# Recognition of a Bacterial Toxin Domain by a Helical Minibinder

A tryptophan sat in the helical part of the site, among phenylalanines and aliphatic side chains, with charged residues nearby. It belonged to the target, a bacterial CdiA-CT RNase A domain-containing protein from Alcaligenaceae.

The target sequence, possibly a single domain of that protein: MTAFCVFGITEPLARKSAEAASKTWLAKMSSQERAEVTAATVDAWIRDRTAEMLKNGKPKQVSAAFDAPQFAEDWIALAKRTVKARGLRVMVRGEKTDRHGATVISKRTKRPVIAWVPYQP

The starting minibinder, 89 residues long: MDEIERFLLNRRHIRYYISFFELILERFGDRRSNREIARLLEKAEGARSRRRRAFYARKAVRYLRRILRGNPELKRLFRLFLERFRRRQ

This is the structural model for those sequences.
């Protein structure tokens, strides 16, 4: 089954990640540290982490996996009209190649490595 | 609409919808409604039966209709989205 998705960085997904991370950040705090935390403190922390991820984050899967590239293309078109985003690109599940174009073989399985690779129409 | 509900009865389509809907809601929805719709769609995706999936999908569609009613551009984008999926049948 051939699968397609979008890689990149989007503000909503970065913010969702930052929100999740804030819960871990709070859970690791001592009682003394937590006493100094307000709602504004948490909001600022999330905002700053979201901005950092938007600016410096590594592109990753930001959409569901689709069974046709047109859905990924439609997703990009919609994202450009609705959210802050960077580096949006259609990816496909396929055989990984090295810098010489040779198929990368897993030493563990002795089979081609399957990964998300750039989609070439 | 009926097309949205039919679309959401397929678990694979629910995942596609969730991916697209989150983009739409960030632009055109409020955060409380977005959270509730996302919750309902997650329940629909995880539902063990078609009947339970339809129950949660219908609830999510009810909220979506309120948002669409007030935003013609959002409604147009959503129709184009559904039309693309329909043509793939």
């Amino acid at each position: 089954m051939t699968a397609f998705c979008v890689f990149g960085i989007t503000e909503p997904l970065a913010r969702k990640s930052a929100e999740a991370a804030s819960k871990t950040w709070l859970a690791k705090m001592s009682s003394q540290e937590r006493a100094e935390v307000t709602a504004a403190t948490v909001d600022a922390w999330i905002r700053d982490r979201t901005a950092e991820m938007l600016k410096n984050g590594k592109p990753k899967q930001v959409s569901a996996a689709f069974d046709a590239p047109q859905f990924a293309e439609d997703w990009i078109a919609l994202a450009k009209r609705t959210v802050k985003a960077r580096g949006l690109r259609v990816m496909v599940r396929g055989e990984k190649t090295d810098r010489h174009g040779a198929t990368v073989i897993s030493k563990r399985t002795k089979r081609p490595v399957i990964a998300w690779v750039p989609y070439q129409p | 609409m009926d097309e949205i509900e039919r679309f959401l009865l397929n678990r694979r389509h629910i995942r596609y919808y969730i991916s697209f809907f989150e983009l739409i809601l960030e632009r055109f929805g409020d955060r409380r409604s977005n959270r509730e719709i996302a919750r309902l769609l997650e329940k629909a995706e995880g539902a063990r039966s078609r009947r339970r999936r339809a129950f949660y999908a219908r609830k999510a569609v009810r909220y979506l209709r309120r948002i669409l009613r007030g935003n013609p551009e959002l409604k147009r984008l959503f129709r184009l989205f559904l039309e693309r999926f329909r043509r793939r049948q």

All structures here were computed, and every verdict on binding was a prediction from a modeled interface, with nothing measured. Each design was made by mutating the incumbent, the best binder up to that point.

## R to E at position 69

The binder's R69, in helix 4, had no steady contact with the target. Predicted affinity after its mutation to E stood level with that of the incumbent, which was retained. E69 also lacked a partner, so the charge reversal probably lay too far away to matter.

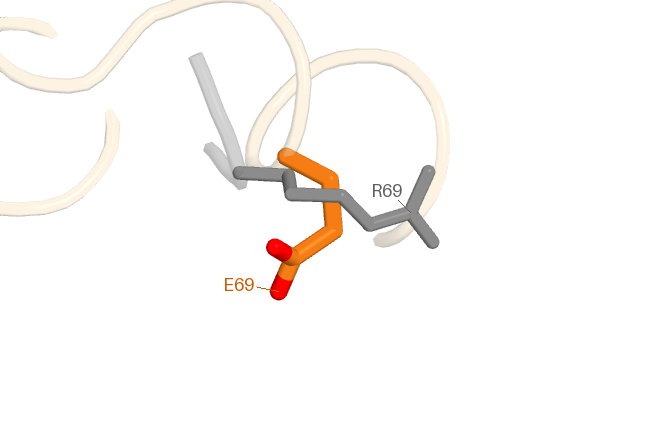
R to E at position 69, with the old side chain gray and the new one orange; target residues, blue in other close-ups, were too distant to draw. These views use one predicted model apiece and draw its polar contacts as dashes; the text follows the consensus of the predictions, so the two can differ.

## E to N at position 22, L to K at position 23

In helix 2, the binder's E22 formed a salt bridge with target K16, while L23 nestled against target W75, L78, A79 and V83. In the doubly mutated variant, predicted recognition was far poorer. No reliable binding arrangement emerged. Placing a charge in a nonpolar hollow was a plausible cause, although removal of the salt bridge could have contributed.

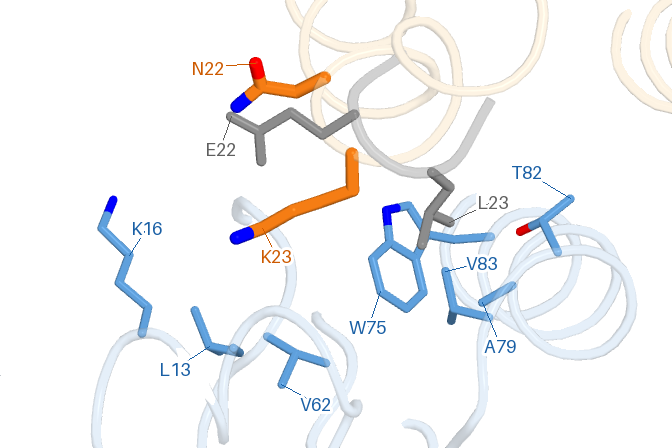
E to N at position 22 and L to K at position 23, near target K16, W75, A79 and V83.

## N to K at position 34, L to E at position 77

The binder's N34, in helix 3, had no regular partner, and L77, in helix 5, leaned on target R81. With K and E swapped in, the design ended up a stronger binder by prediction and became the incumbent. E77 formed a salt bridge with target R81, while K34 approached the like-charged target R15. Elsewhere, F20 reached target F71 and R88 paired with target D74. The new ion pairs may have helped, but neither mutation was tested alone.

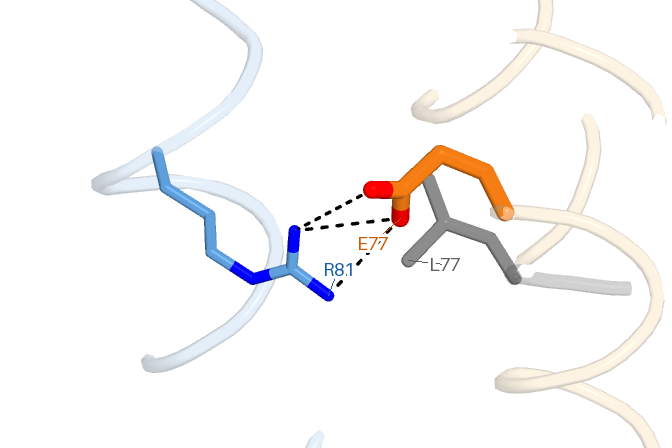
L to E at position 77 beside target R81, with the old binder laid onto the new pose.

## D to S at position 2, S to E at position 19

The binder's D2 lay in a loop outside the interface. S19, in helix 2, touched target A64 and hydrogen-bonded to its backbone and to target W75. Computed affinity after these mutations stood below the incumbent's. S2 found no partner; E19 held target A64 and touched F66 but lost the bonds to W75, suggesting that glutamate could not replace the small hydroxyl side chain.

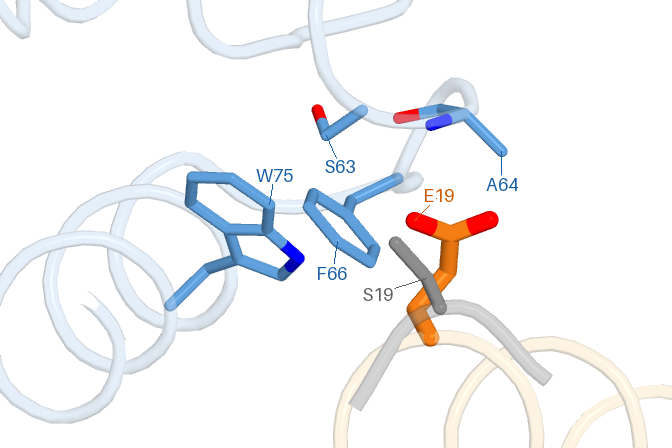
S to E at position 19, with target S63, A64, F66 and W75.

## D to S at position 2, R to K at position 27, L to A at position 74

Of these binder residues, only R27, in helix 2, engaged the target, resting on its T82. Modeled recognition was better in this variant, which became the incumbent. K27 stayed against target T82 and added a hydrogen bond to the backbone of target R81, whereas S2 and A74 made no lasting contact. That bond was a possible reason, though the credit could not be divided.

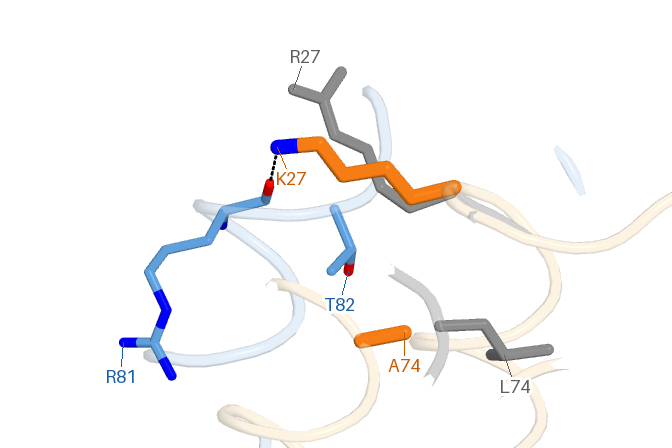
R to K at position 27 and L to A at position 74, with target R81 and T82.

## R to T at position 12, R to S at position 15, E to D at position 77

The binder's loop residue R12 paired with target D67, its R15 grazed target A64, and its E77 touched target L78 and paired with R81. The mutations left a weaker predicted binder. S15 and D77 preserved their predecessors' contacts, but T12 had none. Losing that salt bridge may have been costly, even though binder R88 switched from target D74 to D67.

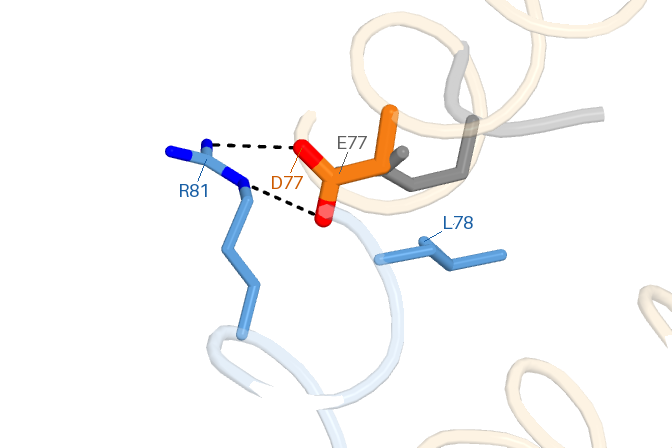
E to D at position 77, with target L78 and R81.

## R to L at position 12, F to W at position 20

The binder's R12 paired with target D67, and F20, in helix 2, lay among target F66, D74, W75 and L78. Expected affinity after the two mutations fell far below the incumbent's. L12 had no steady partner, and W20 retained only target L78. The larger ring probably fitted badly, an effect inseparable here from the lost ion pair.

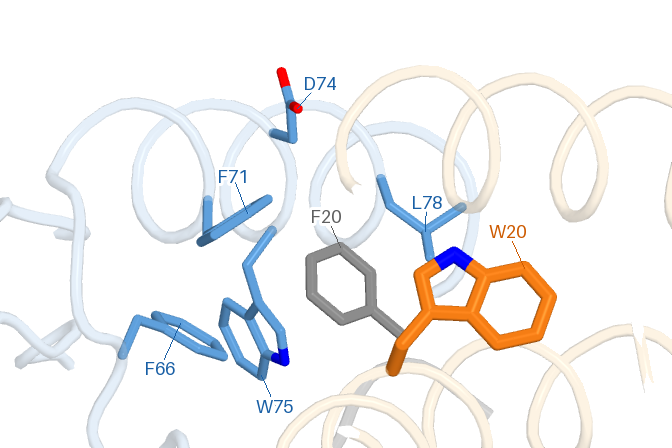
F to W at position 20, with target F66, F71, D74, W75 and L78.

## F to H at position 20, F to L at position 85

The binder's F20 occupied the patch beside target W75, while F85, in helix 5, rested on target F71. In this variant, computed recognition was poorer. H20 still met target F66, W75 and L78 but no longer D74, and L85 lost its hold. A more polar ring and a smaller hydrophobe could each have weakened the nonpolar packing.

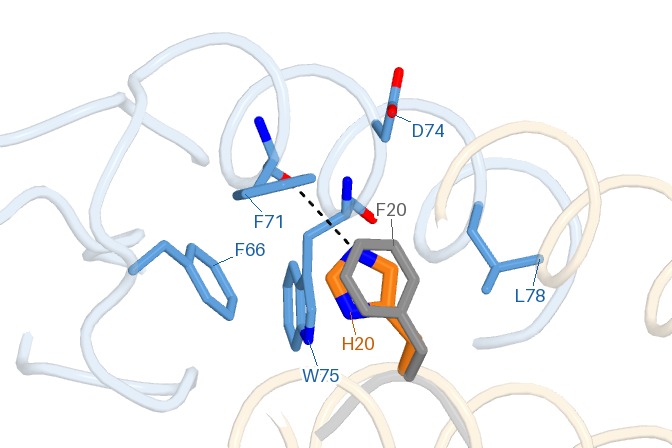
F to H at position 20, with target F66, F71, D74, W75 and L78.

## R to I at position 15, L to M at position 23, E to R at position 26

The binder's R15 brushed target A64, L23 filled the hollow by target W75, and E26 touched target P12 and V83 while pairing with target R15. With all three replaced, the design was predicted to bind far more weakly. Its placement was too uncertain to assign contacts. Repulsion between R26 and target R15 was one candidate cause, and a poor methionine fit another.

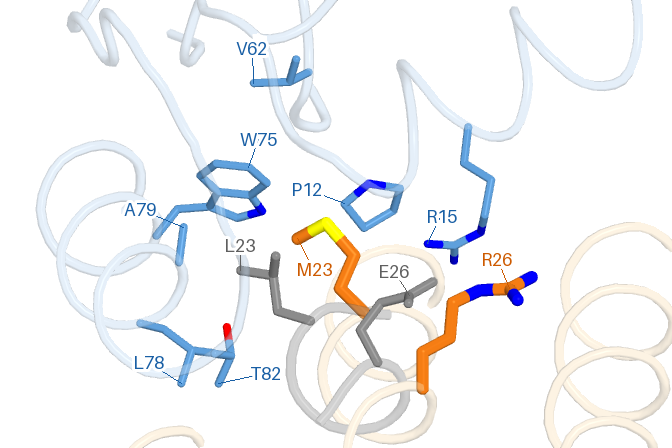
L to M at position 23 and E to R at position 26, with the variant laid onto the earlier pose near target P12, R15, W75 and L78.

## R to A at position 86

The binder's R86, in helix 5, made no sustained contact with the target. Modeled affinity after truncation to A stood about level with the incumbent's, and the mutation was not kept. A86 was equally unengaged, suggesting that this side chain contributed little to recognition.

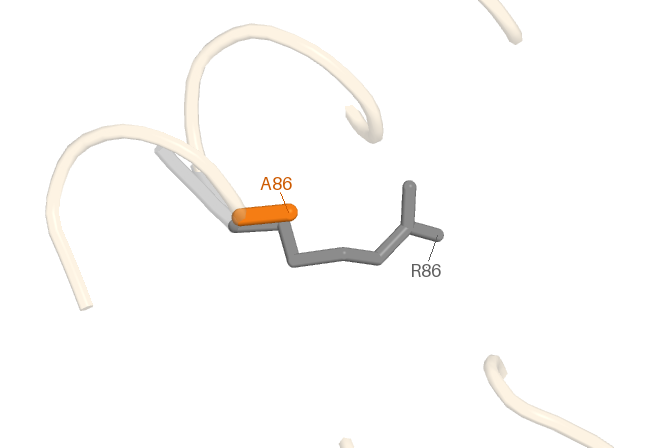
R to A at position 86, with no target residue near enough to draw.

## S to L at position 19, L to M at position 23

The binder's S19 hydrogen-bonded to target A64 and W75, and L23 lay against the same tryptophan. Predicted recognition in this variant was far poorer, and no dependable complex was obtained. Leucine lacks serine's hydroxyl and methionine lacks leucine's branched shape, so either mutation might have spoiled the fit.

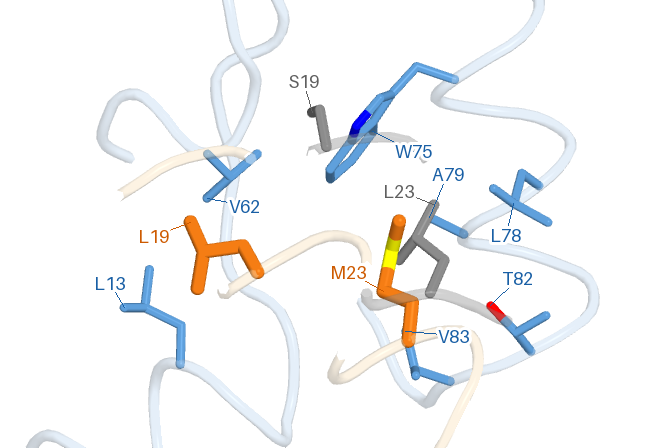
S to L at position 19 and L to M at position 23, with target V62, W75, L78 and V83.

## F to L at position 20, L to V at position 23, R to Y at position 84

The binder's F20 and L23 shared target W75 and L78, while R84, in helix 5, sat near the like-charged target R81. Swapping in L, V and Y gave a far weaker predicted binder. It could not be positioned with confidence. Shrinking neighboring hydrophobes plausibly left the interface underfilled, although a role for Y84 could not be excluded.

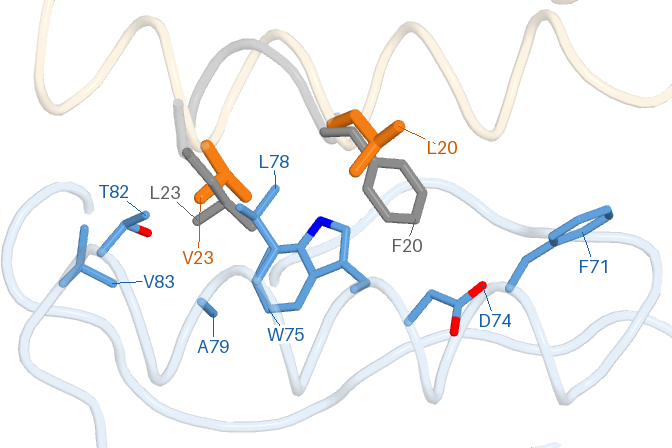
F to L at position 20 and L to V at position 23, with target F71, W75, L78 and V83.

## K to R at position 27, E to A at position 77, F to L at position 85

The binder's K27 engaged target R81 and T82, E77 met target L78 and R81, and F85 touched target F71. Computed affinity after these mutations roughly matched that of the incumbent, which stayed. R27 lost the backbone hydrogen bond and A77 the salt bridge, while L85 kept target F71. Binder E73 now paired with target R81, and binder F81 reached target F71, perhaps compensating.

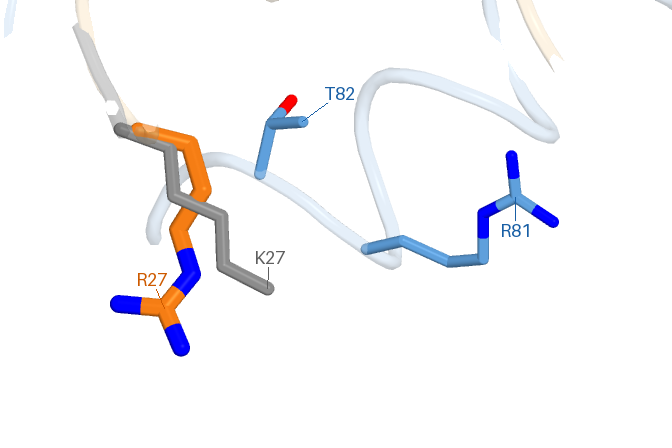
K to R at position 27, with target R81 and T82.

## Y to R at position 16, S to E at position 19, E to A at position 22

The binder's Y16, in helix 2, lay against target F66 and F71 and hydrogen-bonded to D67. S19 bonded to target A64 and W75, while E22 by now had no steady partner. Modeled recognition in this variant was poorer. R16 kept the aromatic neighbors and formed a salt bridge with target D67, and A22 remained free. E19 again lost the bonds to target W75, a likely but unisolated cause.

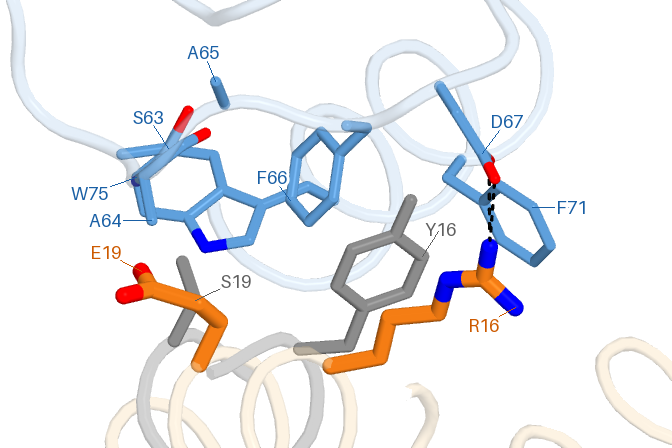
Y to R at position 16 and S to E at position 19, with target A64, F66, D67, F71 and W75.

## F to S at position 20

The binder's F20 spanned target F66, D74, W75 and L78. With S swapped in, the design ended up a weaker binder in the prediction. S20 only skimmed target W75 and L78. As the sole mutation, it implied that the ring's broad nonpolar coverage mattered.

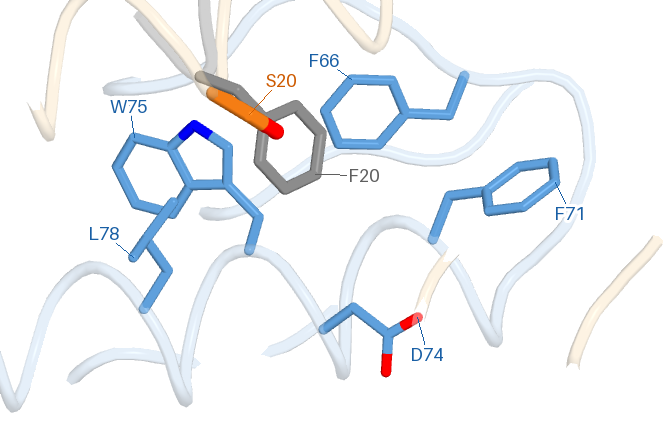
F to S at position 20, with target F66, F71, D74, W75 and L78.

## F to L at position 20

The same binder ring, seated beside target F66 and W75, was next exchanged for an aliphatic side chain. Predicted affinity stood below the incumbent's. L20 reached only target L78, and binder Y16 shifted from target F66 and D67 to D74. Hydrophobicity alone seemed insufficient; the ring's shape may also have helped to position Y16.

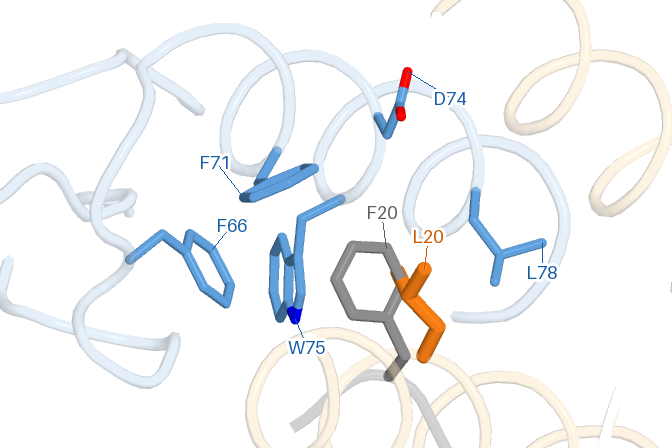
F to L at position 20, with target F66, F71, D74, W75 and L78.

## R to Y at position 88

The binder's R88, in the C-terminal loop, touched target Q70 and F71 and formed a salt bridge with D74. In the Y variant, computed recognition was better, and it became the incumbent. Y88 rested only on target F71, while Y16 gained packing against target D67 and S19 eased off target A64. An aromatic partner for that phenylalanine may have been worth more than an ion pair near the chain's end.

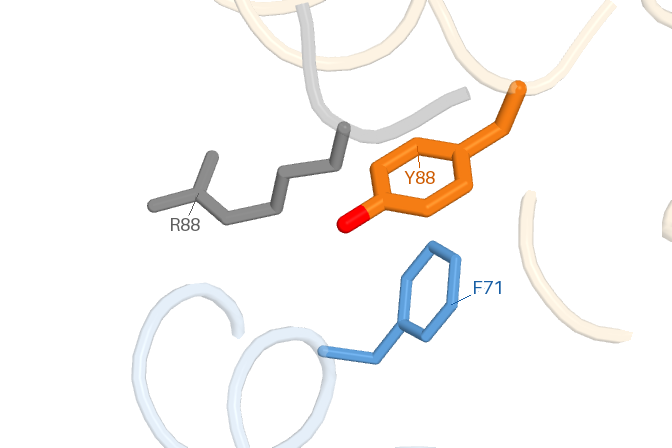
R to Y at position 88 beside target F71, with the old binder laid onto the new pose.

## K to M at position 34

The binder's K34 lay close to another positive charge, target R15. Swapping in neutral M produced a weaker predicted binder. M34 made no steady contact, while S19 and E77 gained some packing. Relieving repulsion might have been expected to help, so the contacts did not explain the result.

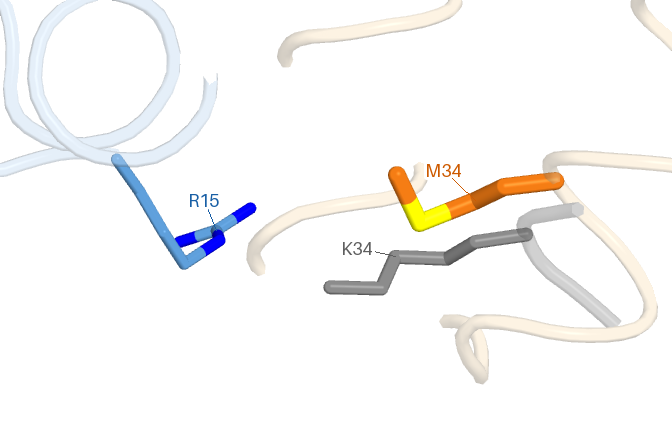
K to M at position 34, with target R15.

## E to R at position 3, S to E at position 19

The binder's E3, in helix 1, was outside the interface, and S19 hydrogen-bonded to target A64 and W75. Modeled affinity after these mutations stood far below the incumbent's. R3 found no partner. E19 pressed against target S63, A64 and F66 and kept the bonds involving backbone atoms, but lost the side-chain bond to target W75. That loss recurred in every E19 design and probably contributed, although the mutation was never made alone.

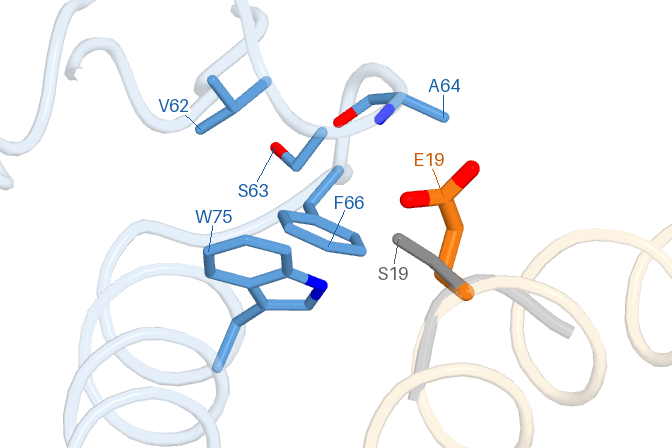
S to E at position 19, with target V62, S63, A64, F66 and W75.

## The resulting binder

The best design was the incumbent established by R to Y at position 88. It also carried D to S at position 2, R to K at position 27, N to K at position 34, L to A at position 74 and L to E at position 77. Its interface was modeled with confidence, and its predicted binding was far better than that of the starting design.

Its sequence: MSEIERFLLNRRHIRYYISFFELILEKFGDRRSKREIARLLEKAEGARSRRRRAFYARKAVRYLRRILRGNPEAKREFRLFLERFRRYQ

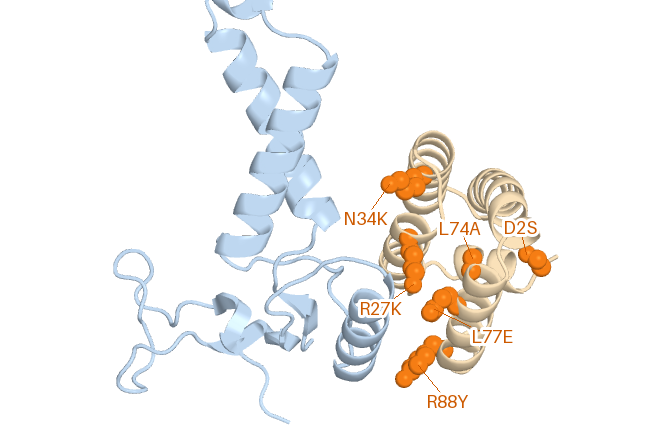
The whole final complex, with the target pale blue, the binder pale orange and the side chains that differed from the start as orange spheres.

## What the target asked of a binder

The predictions favored an interface carried by binder helix 2 around target W75. Position 20 preferred phenylalanine: serine and leucine each did worse alone, as did histidine and tryptophan alongside other mutations. Small, hydrogen-bonding serine suited position 19, and leucine suited position 23. Every design that replaced L23 lacked a reliable complex, though each carried other mutations. On either side, Y16 covered target F66 and F71, R12 paired with target D67, and E26 with target R15.

Toward the edges, the predictions favored tyrosine over arginine at position 88, against target F71, and lysine over methionine at position 34, for unclear reasons. K27 and E77 offered target R81 a hydrogen bond and an opposite charge, but they and F85 could be replaced together when neighbors supplied other contacts. The mutations to avoid, on this modeled evidence, were those that put bulk or charge at position 19, reshaped the hydrophobes at positions 20 and 23, or removed the complementary charges at positions 12 and 26.